# A minibinder at the strand-and-loop surface of a DUF4352 protein

## The starting interface

The starting design is a 65-residue helical minibinder that sits against strands and loops of its target, a DUF4352 domain-containing protein from Acetobacteraceae.

Target sequence: MTPAPAAAPAAVPVRAQANIPLGVTIVAKSLERGEDAVVVTVIASFDSRATNSVMLANEPTFLRYGEDQRLALRQPSENRDLRIRNGESMEGQLVFPGFLPPETREVTLDFNEGQDASDISAPGLSLRIPLPAAP

Starting binder sequence: SIEELIRRRKEPGGFTDEDIEKMTPEDINELKDYVFDNYGFTPESRRLLRRLKKRFKELEREEQQ

Folding the sequences together gives this model.
Amino acid sequence: MTPAPAAAPAAVPVRAQANIPLGVTIVAKSLERGEDAVVVTVIASFDSRATNSVMLANEPTFLRYGEDQRLALRQPSENRDLRIRNGESMEGQLVFPGFLPPETREVTLDFNEGQDASDISAPGLSLRIPLPAAP
Amino acid sequence: SIEELIRRRKEPGGFTDEDIEKMTPEDINELKDYVFDNYGFTPESRRLLRRLKKRFKELEREEQQ
């Protein structure tokens, strides 16, 4: 029995959610350690009394691990800055080129690094995502 | 009106401090969305957005007092 090629790393389910008072909620559903990138599937929603749209990744956005290591978001071609309008929900994959060490047990998804959570254009938000150990 | 002001200023760097001082929260939100839709994220438009954010926070504090 020849083992199947290790072609596609499986996405692992995760259960992580964060929200900020401006009205952004991010739910992480899964994380995949791909060959050249880490891929996080998220649902983002926006329900706000303050403003009608925000950009979730207009400022640098990272997947952070260890003490100060991080992978930068590859801006998606269809919605480069992750604009979300009030009343919208969107599901998609965030792609972070690079590699997580196999022993990594937690990552942090940082949207709009350096911005405060009340910024009506590009609010900052962080989401901790616990991970099982890699196989 | 914020629509008239947008037409008269034509670009993000054209808004004066006095323009922004007179804006309501609704004016700020309308201008912000206009920036997103029409100007993109140049250094000038990013500066305008920061000025709008600052003014918006000031107005929120005044309402809470």
């Amino acid at each position: 029995m020849t083992p199947a090629p290790a072609a596609a790393p499986a996405a692992v389910p995760v259960r992580a959610q964060a929200n900020i008072p401006l009205g952004v909620t991010i739910v992480a559903k899964s994380l995949e350690r791909g060959e050249d990138a880490v891929v996080v599937t998220v649902i983002a929603s926006f329900d706000s009394r303050a403003t009608n749209s925000v950009m979730l990744a207009n400022e640098p956005t990272f997947l952070r691990y260890g003490e100060d290591q991080r992978l930068a978001l590859r801006q998606p071609s269809e919605n480069r800055d992750l604009r979300i309008r009030n009343g919208e929900s969107m599901e998609g994959q965030l792609v972070f080129p690079g590699f997580l060490p196999p022993e990594t047990r937690e990552v942090t998804l940082d949207f709009n690094e350096g911005q405060d959570a009340s910024d009506i254009s590009a609010p900052g938000l962080s989401l901790r995502i616990p991970l099982p150990a890699a196989p | 009106s914020i629509e008239e002001l947008i037409r008269r200023r034509k670009e993000p760097g054209g808004f004066t401090d006095e323009d922004i001082e007179k804006m309501t929260p609704e004016d700020i939100n309308e201008l912000k969305d206009y920036v997103f839709d029409n100007y993109g994220f140049t250094p000038e438009s990013r500066r305008l957005l920061r000025r709008l954010k600052k003014r918006f926070k000031e107005l929120e504090r005044e309402e809470q007092q």

All structures and binding outcomes described here are computational estimates, and none has been measured.

On binder helix 3, N29 hydrogen-bonds to target A50 and T51, while K32 reaches target T51, S53, I120 and S121. Binder D33 hydrogen-bonds to target S53 and pairs with R83, and binder D37 pairs with target R83 and R85. The ring of binder F36 rests against target M55, R83 and S121. In the following loop, binder F41 lies against target M55 and N58.

On binder helix 4, R46 meets target N58 and E59, K53 meets target D119, and K57 meets target D116 and S118. Binder F56 makes nonpolar contact with target A50 and I120.

Each mutant is made from, and compared with, the best design so far, called the reference. The starting design is the first reference.

## Helix 3 and the target strands

The first mutant carries F36→M, and its predicted affinity falls sharply. Phenylalanine lays a rigid, flat face against target M55, R83 and S121, whereas the methionine mutant cannot be placed reliably on the target. Methionine is also hydrophobic, so the loss suggests that shape matters here. F36 stays.

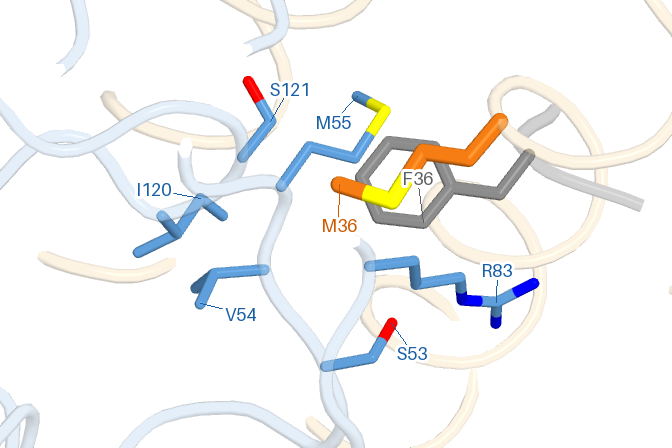
Binder F36→M near target M55, R83 and S121, with the old side chain in gray, the new one in orange and target residues in blue. Each close-up shows one of several predicted models, with close polar atoms joined by dashes; the text goes by what most predictions agree on, which may be fewer bonds.

With D33→E, the mutant outperforms the reference in silico. Glutamate keeps aspartate's hydrogen bond to target S53 and its salt bridge to R83, while adding contact with target N52 and a hydrogen bond to the S53 backbone. The extra methylene probably brings the same charge within reach of more partners. This mutant becomes the reference.

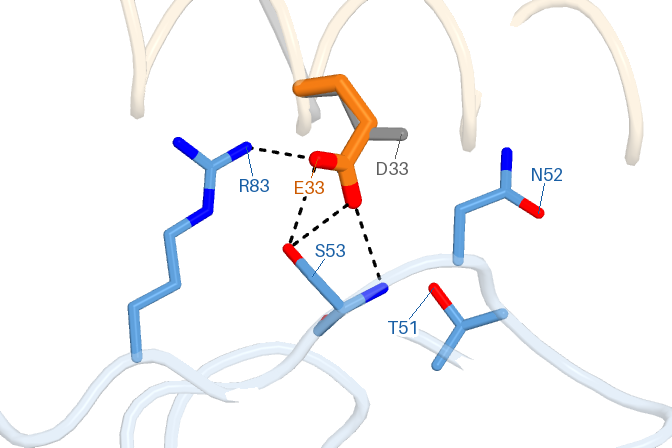
Binder D33→E beside target T51, N52, S53 and R83.

## Across helices 3 and 4

Combining F36→W with R46→H is predicted to diminish binding greatly. In the reference, binder F36 touches target V54 as well as M55, R83 and S121, and binder R46 engages target N58 and E59. The mutant has no dependable bound model. Tryptophan may be too bulky, and histidine is shorter than arginine and mostly uncharged, but their effects cannot be separated. Neither is kept.

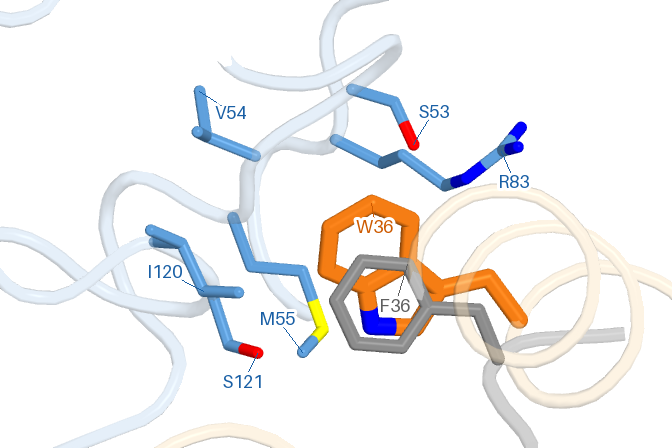
Binder F36→W among target V54, M55, R83 and S121.

The substitution F56→Y gives a much lower predicted affinity. The original ring lies against target A50 and I120, and the mutant's position on the target is uncertain. Tyrosine adds only a hydroxyl, which may be hard to accommodate beside these nonpolar side chains. The reference keeps F56.

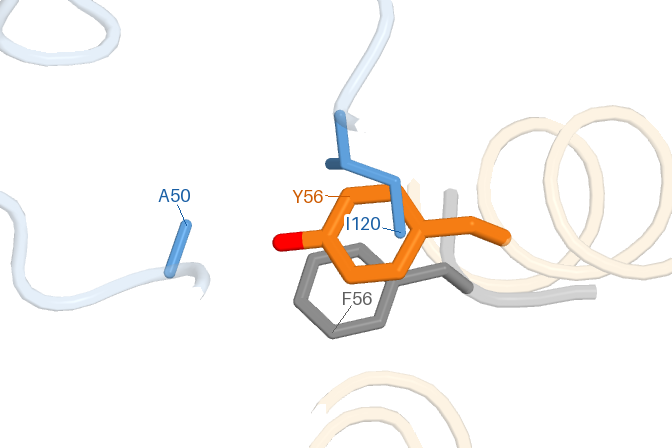
Binder F56→Y next to target A50 and I120.

Predicted affinity rises sharply with R46→K. Arginine hydrogen-bonds to target N58 and forms a salt bridge with E59, while lysine retains only the salt bridge. The contacts alone therefore do not explain the gain, although the smaller charged group may fit more easily beside target E59. The new reference carries E33 and K46.

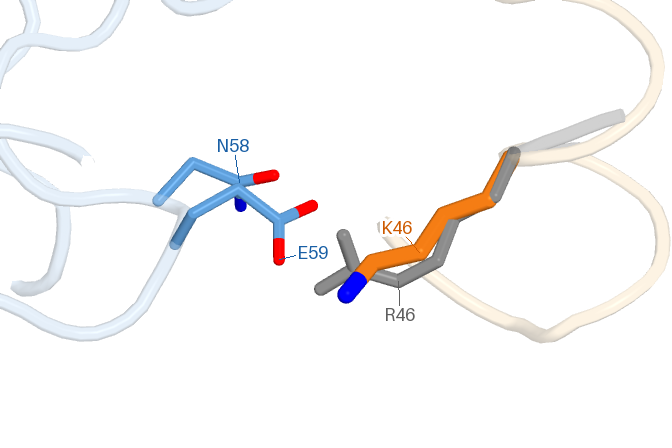
Binder R46→K with target N58 and E59.

The N29→L mutant underperforms in silico by a wide margin. Asparagine hydrogen-bonds to target T51 and the backbone of A50. Leucine is similar in size but has no polar group, and it leans against target I120 instead. Binder E33 gains hydrogen bonds to target T51 and the N52 backbone, but binder K46 loses target E59 and binder F56 loses target A50. These wider changes suggest that the asparagine helps hold both helices in position, and N29 is retained.

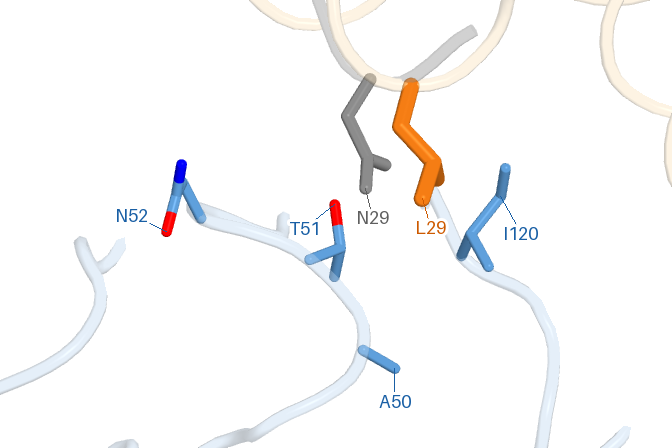
Binder N29→L near target A50, T51, N52 and I120.

Made in the reference that now has E33 and K46, F36→M is expected to hurt binding severely. Methionine still reaches target M55, R83 and S121, but not V54. Elsewhere, binder F41, K46 and F56 lose their contacts with target N58, E59 and A50, respectively. A flexible chain in place of the ring appears to alter how the whole binder sits, and the substitution is dropped.

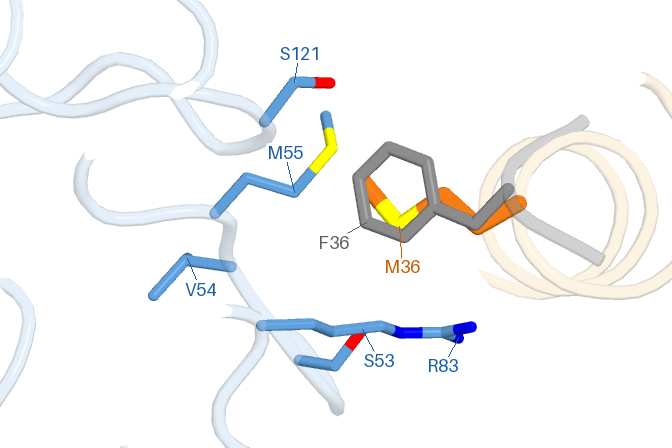
Binder F36→M beside target S53, V54, M55, R83 and S121.

## Helix 4 and the target loops

For F56→L, predicted affinity is far lower. Leucine preserves the nonpolar character that suits target A50 and I120, yet no trustworthy bound arrangement emerges. Its smaller, branched side chain may be unable to span these residues as the ring does. F56 remains.

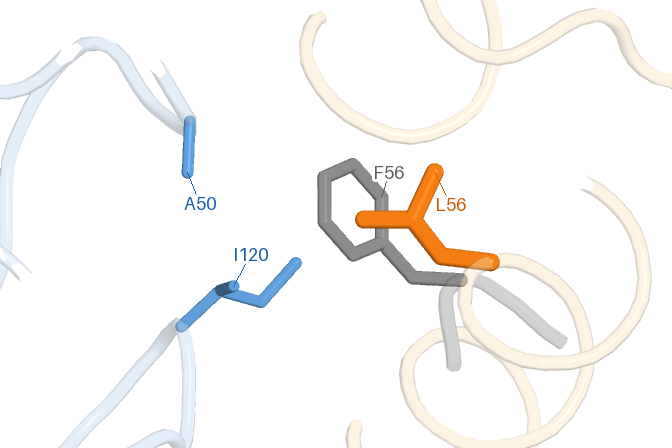
Binder F56→L with target A50 and I120.

The next mutant, K53→R, is predicted to diminish binding substantially. Lysine lies along target D119 and forms a salt bridge with it, while the arginine mutant yields no reliable contacts to compare. Charge is unchanged, so the geometry of the guanidinium group is a possible cause. The reference stands.

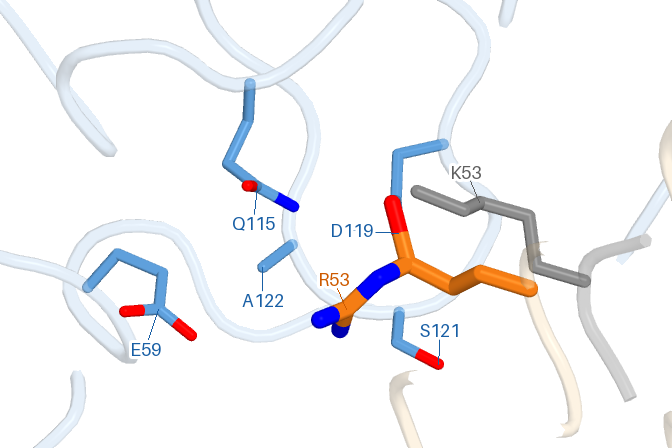
Binder K53→R near target Q115, D119 and S121.

With F56→I, predicted affinity falls steeply. Where phenylalanine meets target A50 and I120, the contacts of isoleucine are unknown because the complex is too uncertain. Isoleucine branches close to the backbone and, like leucine, probably lacks the ring's reach and flat surface. It is not carried forward.

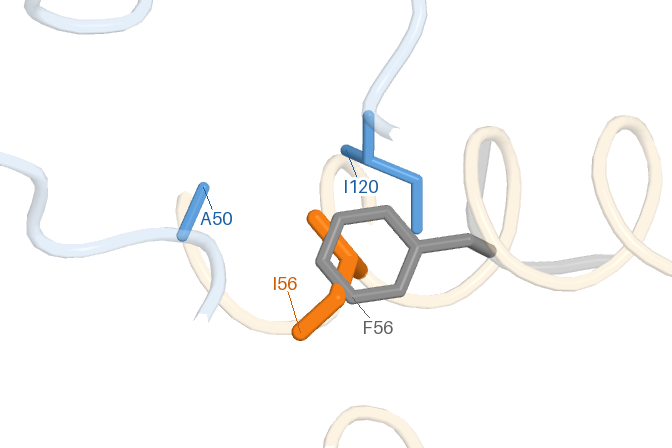
Binder F56→I beside target A50 and I120.

The F56→W mutant underperforms in silico, though less severely than the earlier mutants at this position. Tryptophan preserves the contacts with target A50 and I120, so no lost partner accounts for the result. A flat ring without a projecting hydroxyl seems to suit the site, with the larger indole fitting less well than phenylalanine. F56 is kept.

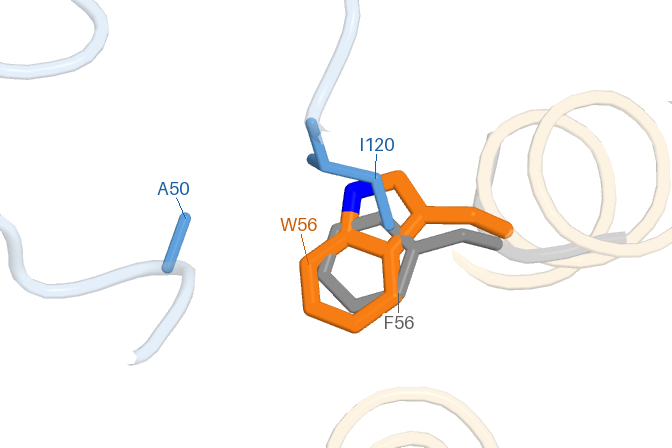
Binder F56→W alongside target A50 and I120.

## Helix 3 and the neighbouring charged sites

Together, N29→L and F36→M give a much lower predicted affinity. Leucine only grazes target A50, T51 and I120, without asparagine's hydrogen bonds. Methionine contacts target V54, M55 and R83 and gains a backbone hydrogen bond to R83, but loses S121. Binder F41, K46 and F56 again part from target N58, E59 and A50, respectively. Each substitution is unfavourable alone in this reference, and neither rescues the other, so both are discarded.

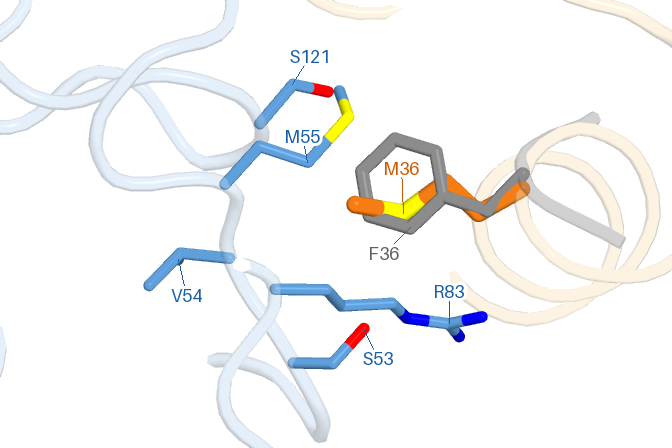
Binder F36→M in the double mutant, with target V54, M55, R83 and S121.

Pairing E33→R with K46→S is expected to hurt binding greatly. In the reference, these binder positions form salt bridges with target R83 and E59, respectively, and the mutant finds no convincing placement. Arginine would put a positive charge near target R83, while serine removes the charge facing target E59. Either or both could be responsible, and neither is adopted.

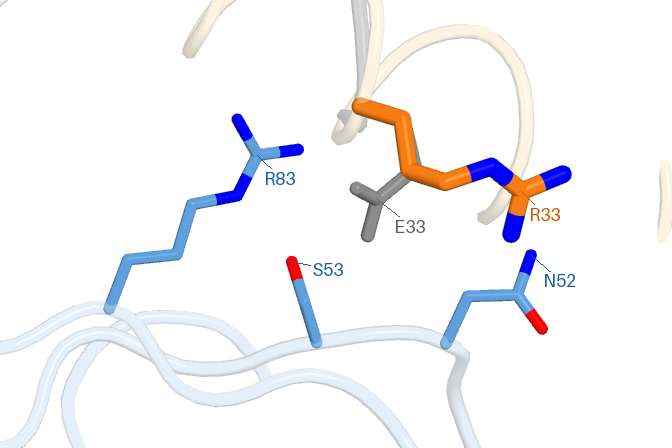
Binder E33→R, laid onto the reference pose, near target N52, S53 and R83.

Predicted affinity also falls far with E33→Q. Glutamate touches target N52, hydrogen-bonds to S53 and pairs with R83, whereas the mutant's binding mode is unresolved. Glutamine has nearly the same size and can form hydrogen bonds, but it is neutral. The comparison points to negative charge as important here, with length favouring glutamate over aspartate. E33 stays.

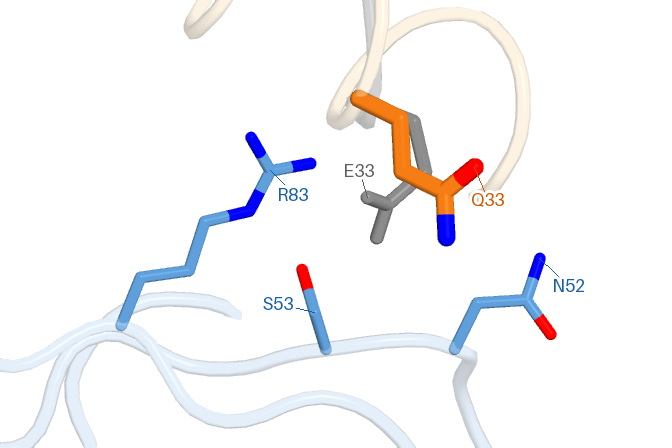
Binder E33→Q, superimposed on the reference pose, with target N52, S53 and R83.

## The target's acidic loop

The combination of R50→K and K53→F is predicted to boost binding. Binder R50 has no steady partner on the target, but K50 hydrogen-bonds to target Q115 and forms a salt bridge with D119. Binder F53 gives up the former lysine's salt bridge and spreads its ring across target D116, S118, D119 and I120. One reading is that position 50 takes over the charge pairing while position 53 supplies broader packing. Neither substitution is tested alone, so the gain belongs to the pair, and both enter the reference.

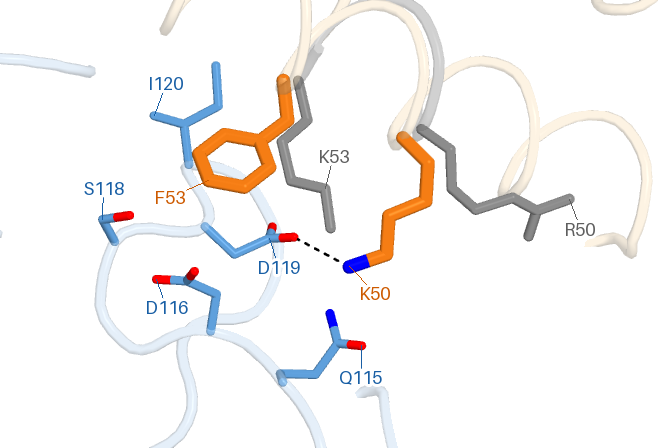
Binder R50→K and K53→F with target Q115, D116, S118, D119 and I120.

## Helix 2 and the strand-facing surface

A mutant with E21→G and F36→M has lower predicted affinity than this reference. Binder position 21, in helix 2, makes no lasting target contact with either residue, although glycine can destabilize a helix. Methionine keeps target V54, M55 and R83 but loses S121. The result agrees with the earlier F36→M mutants, but the glycine's share is unknown. Neither substitution is retained.

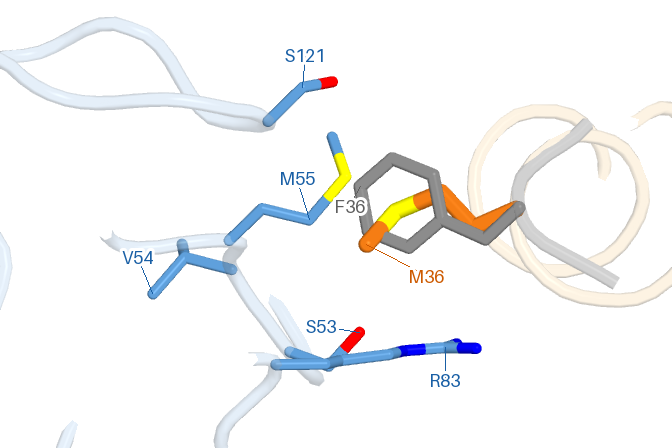
Binder F36→M shown against target S53, V54, M55, R83 and S121.

## The whole interface

The best design overall carries D33→E, R46→K, R50→K and K53→F. Its predicted affinity is far higher than that of the starting design, and its interface is modelled with confidence.

Final binder sequence: SIEELIRRRKEPGGFTDEDIEKMTPEDINELKEYVFDNYGFTPESKRLLKRLFKRFKELEREEQQ

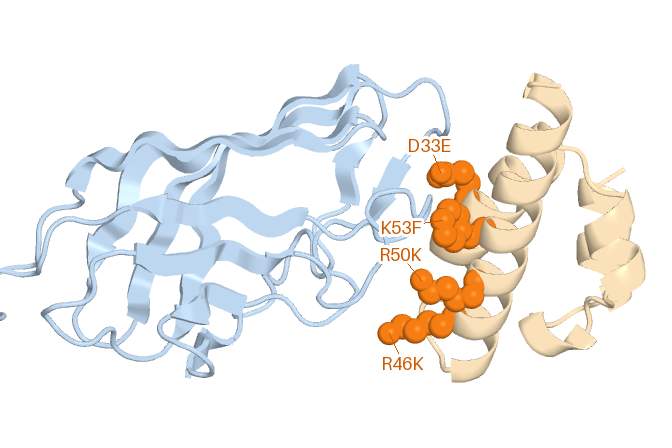
The final complex, with the target in pale blue, the binder in pale orange and side chains that differ from the start as orange spheres.

On binder helix 3, the predictions favour a hydrogen-bonding asparagine at 29 for target A50 and T51, a glutamate at 33 for target S53 and R83, and a phenylalanine at 36 for target V54, M55, R83 and S121. Binder K32, D37 and F41 also form part of the modelled interface, but alternatives to them are untested.

On binder helix 4, they favour lysine at 46 opposite target E59, and lysine at 50 together with phenylalanine at 53 along the loop around target D119. At 56, phenylalanine suits target A50 and I120 better than any replacement tried.

The predictions argue against leucine at 29, loss of the negative charge at 33, methionine at 36, arginine at 53, and aliphatic, hydroxyl-bearing or larger side chains at 56. Overall, they favour closely fitted phenyl rings flanked by polar groups whose length and charge match their target partners.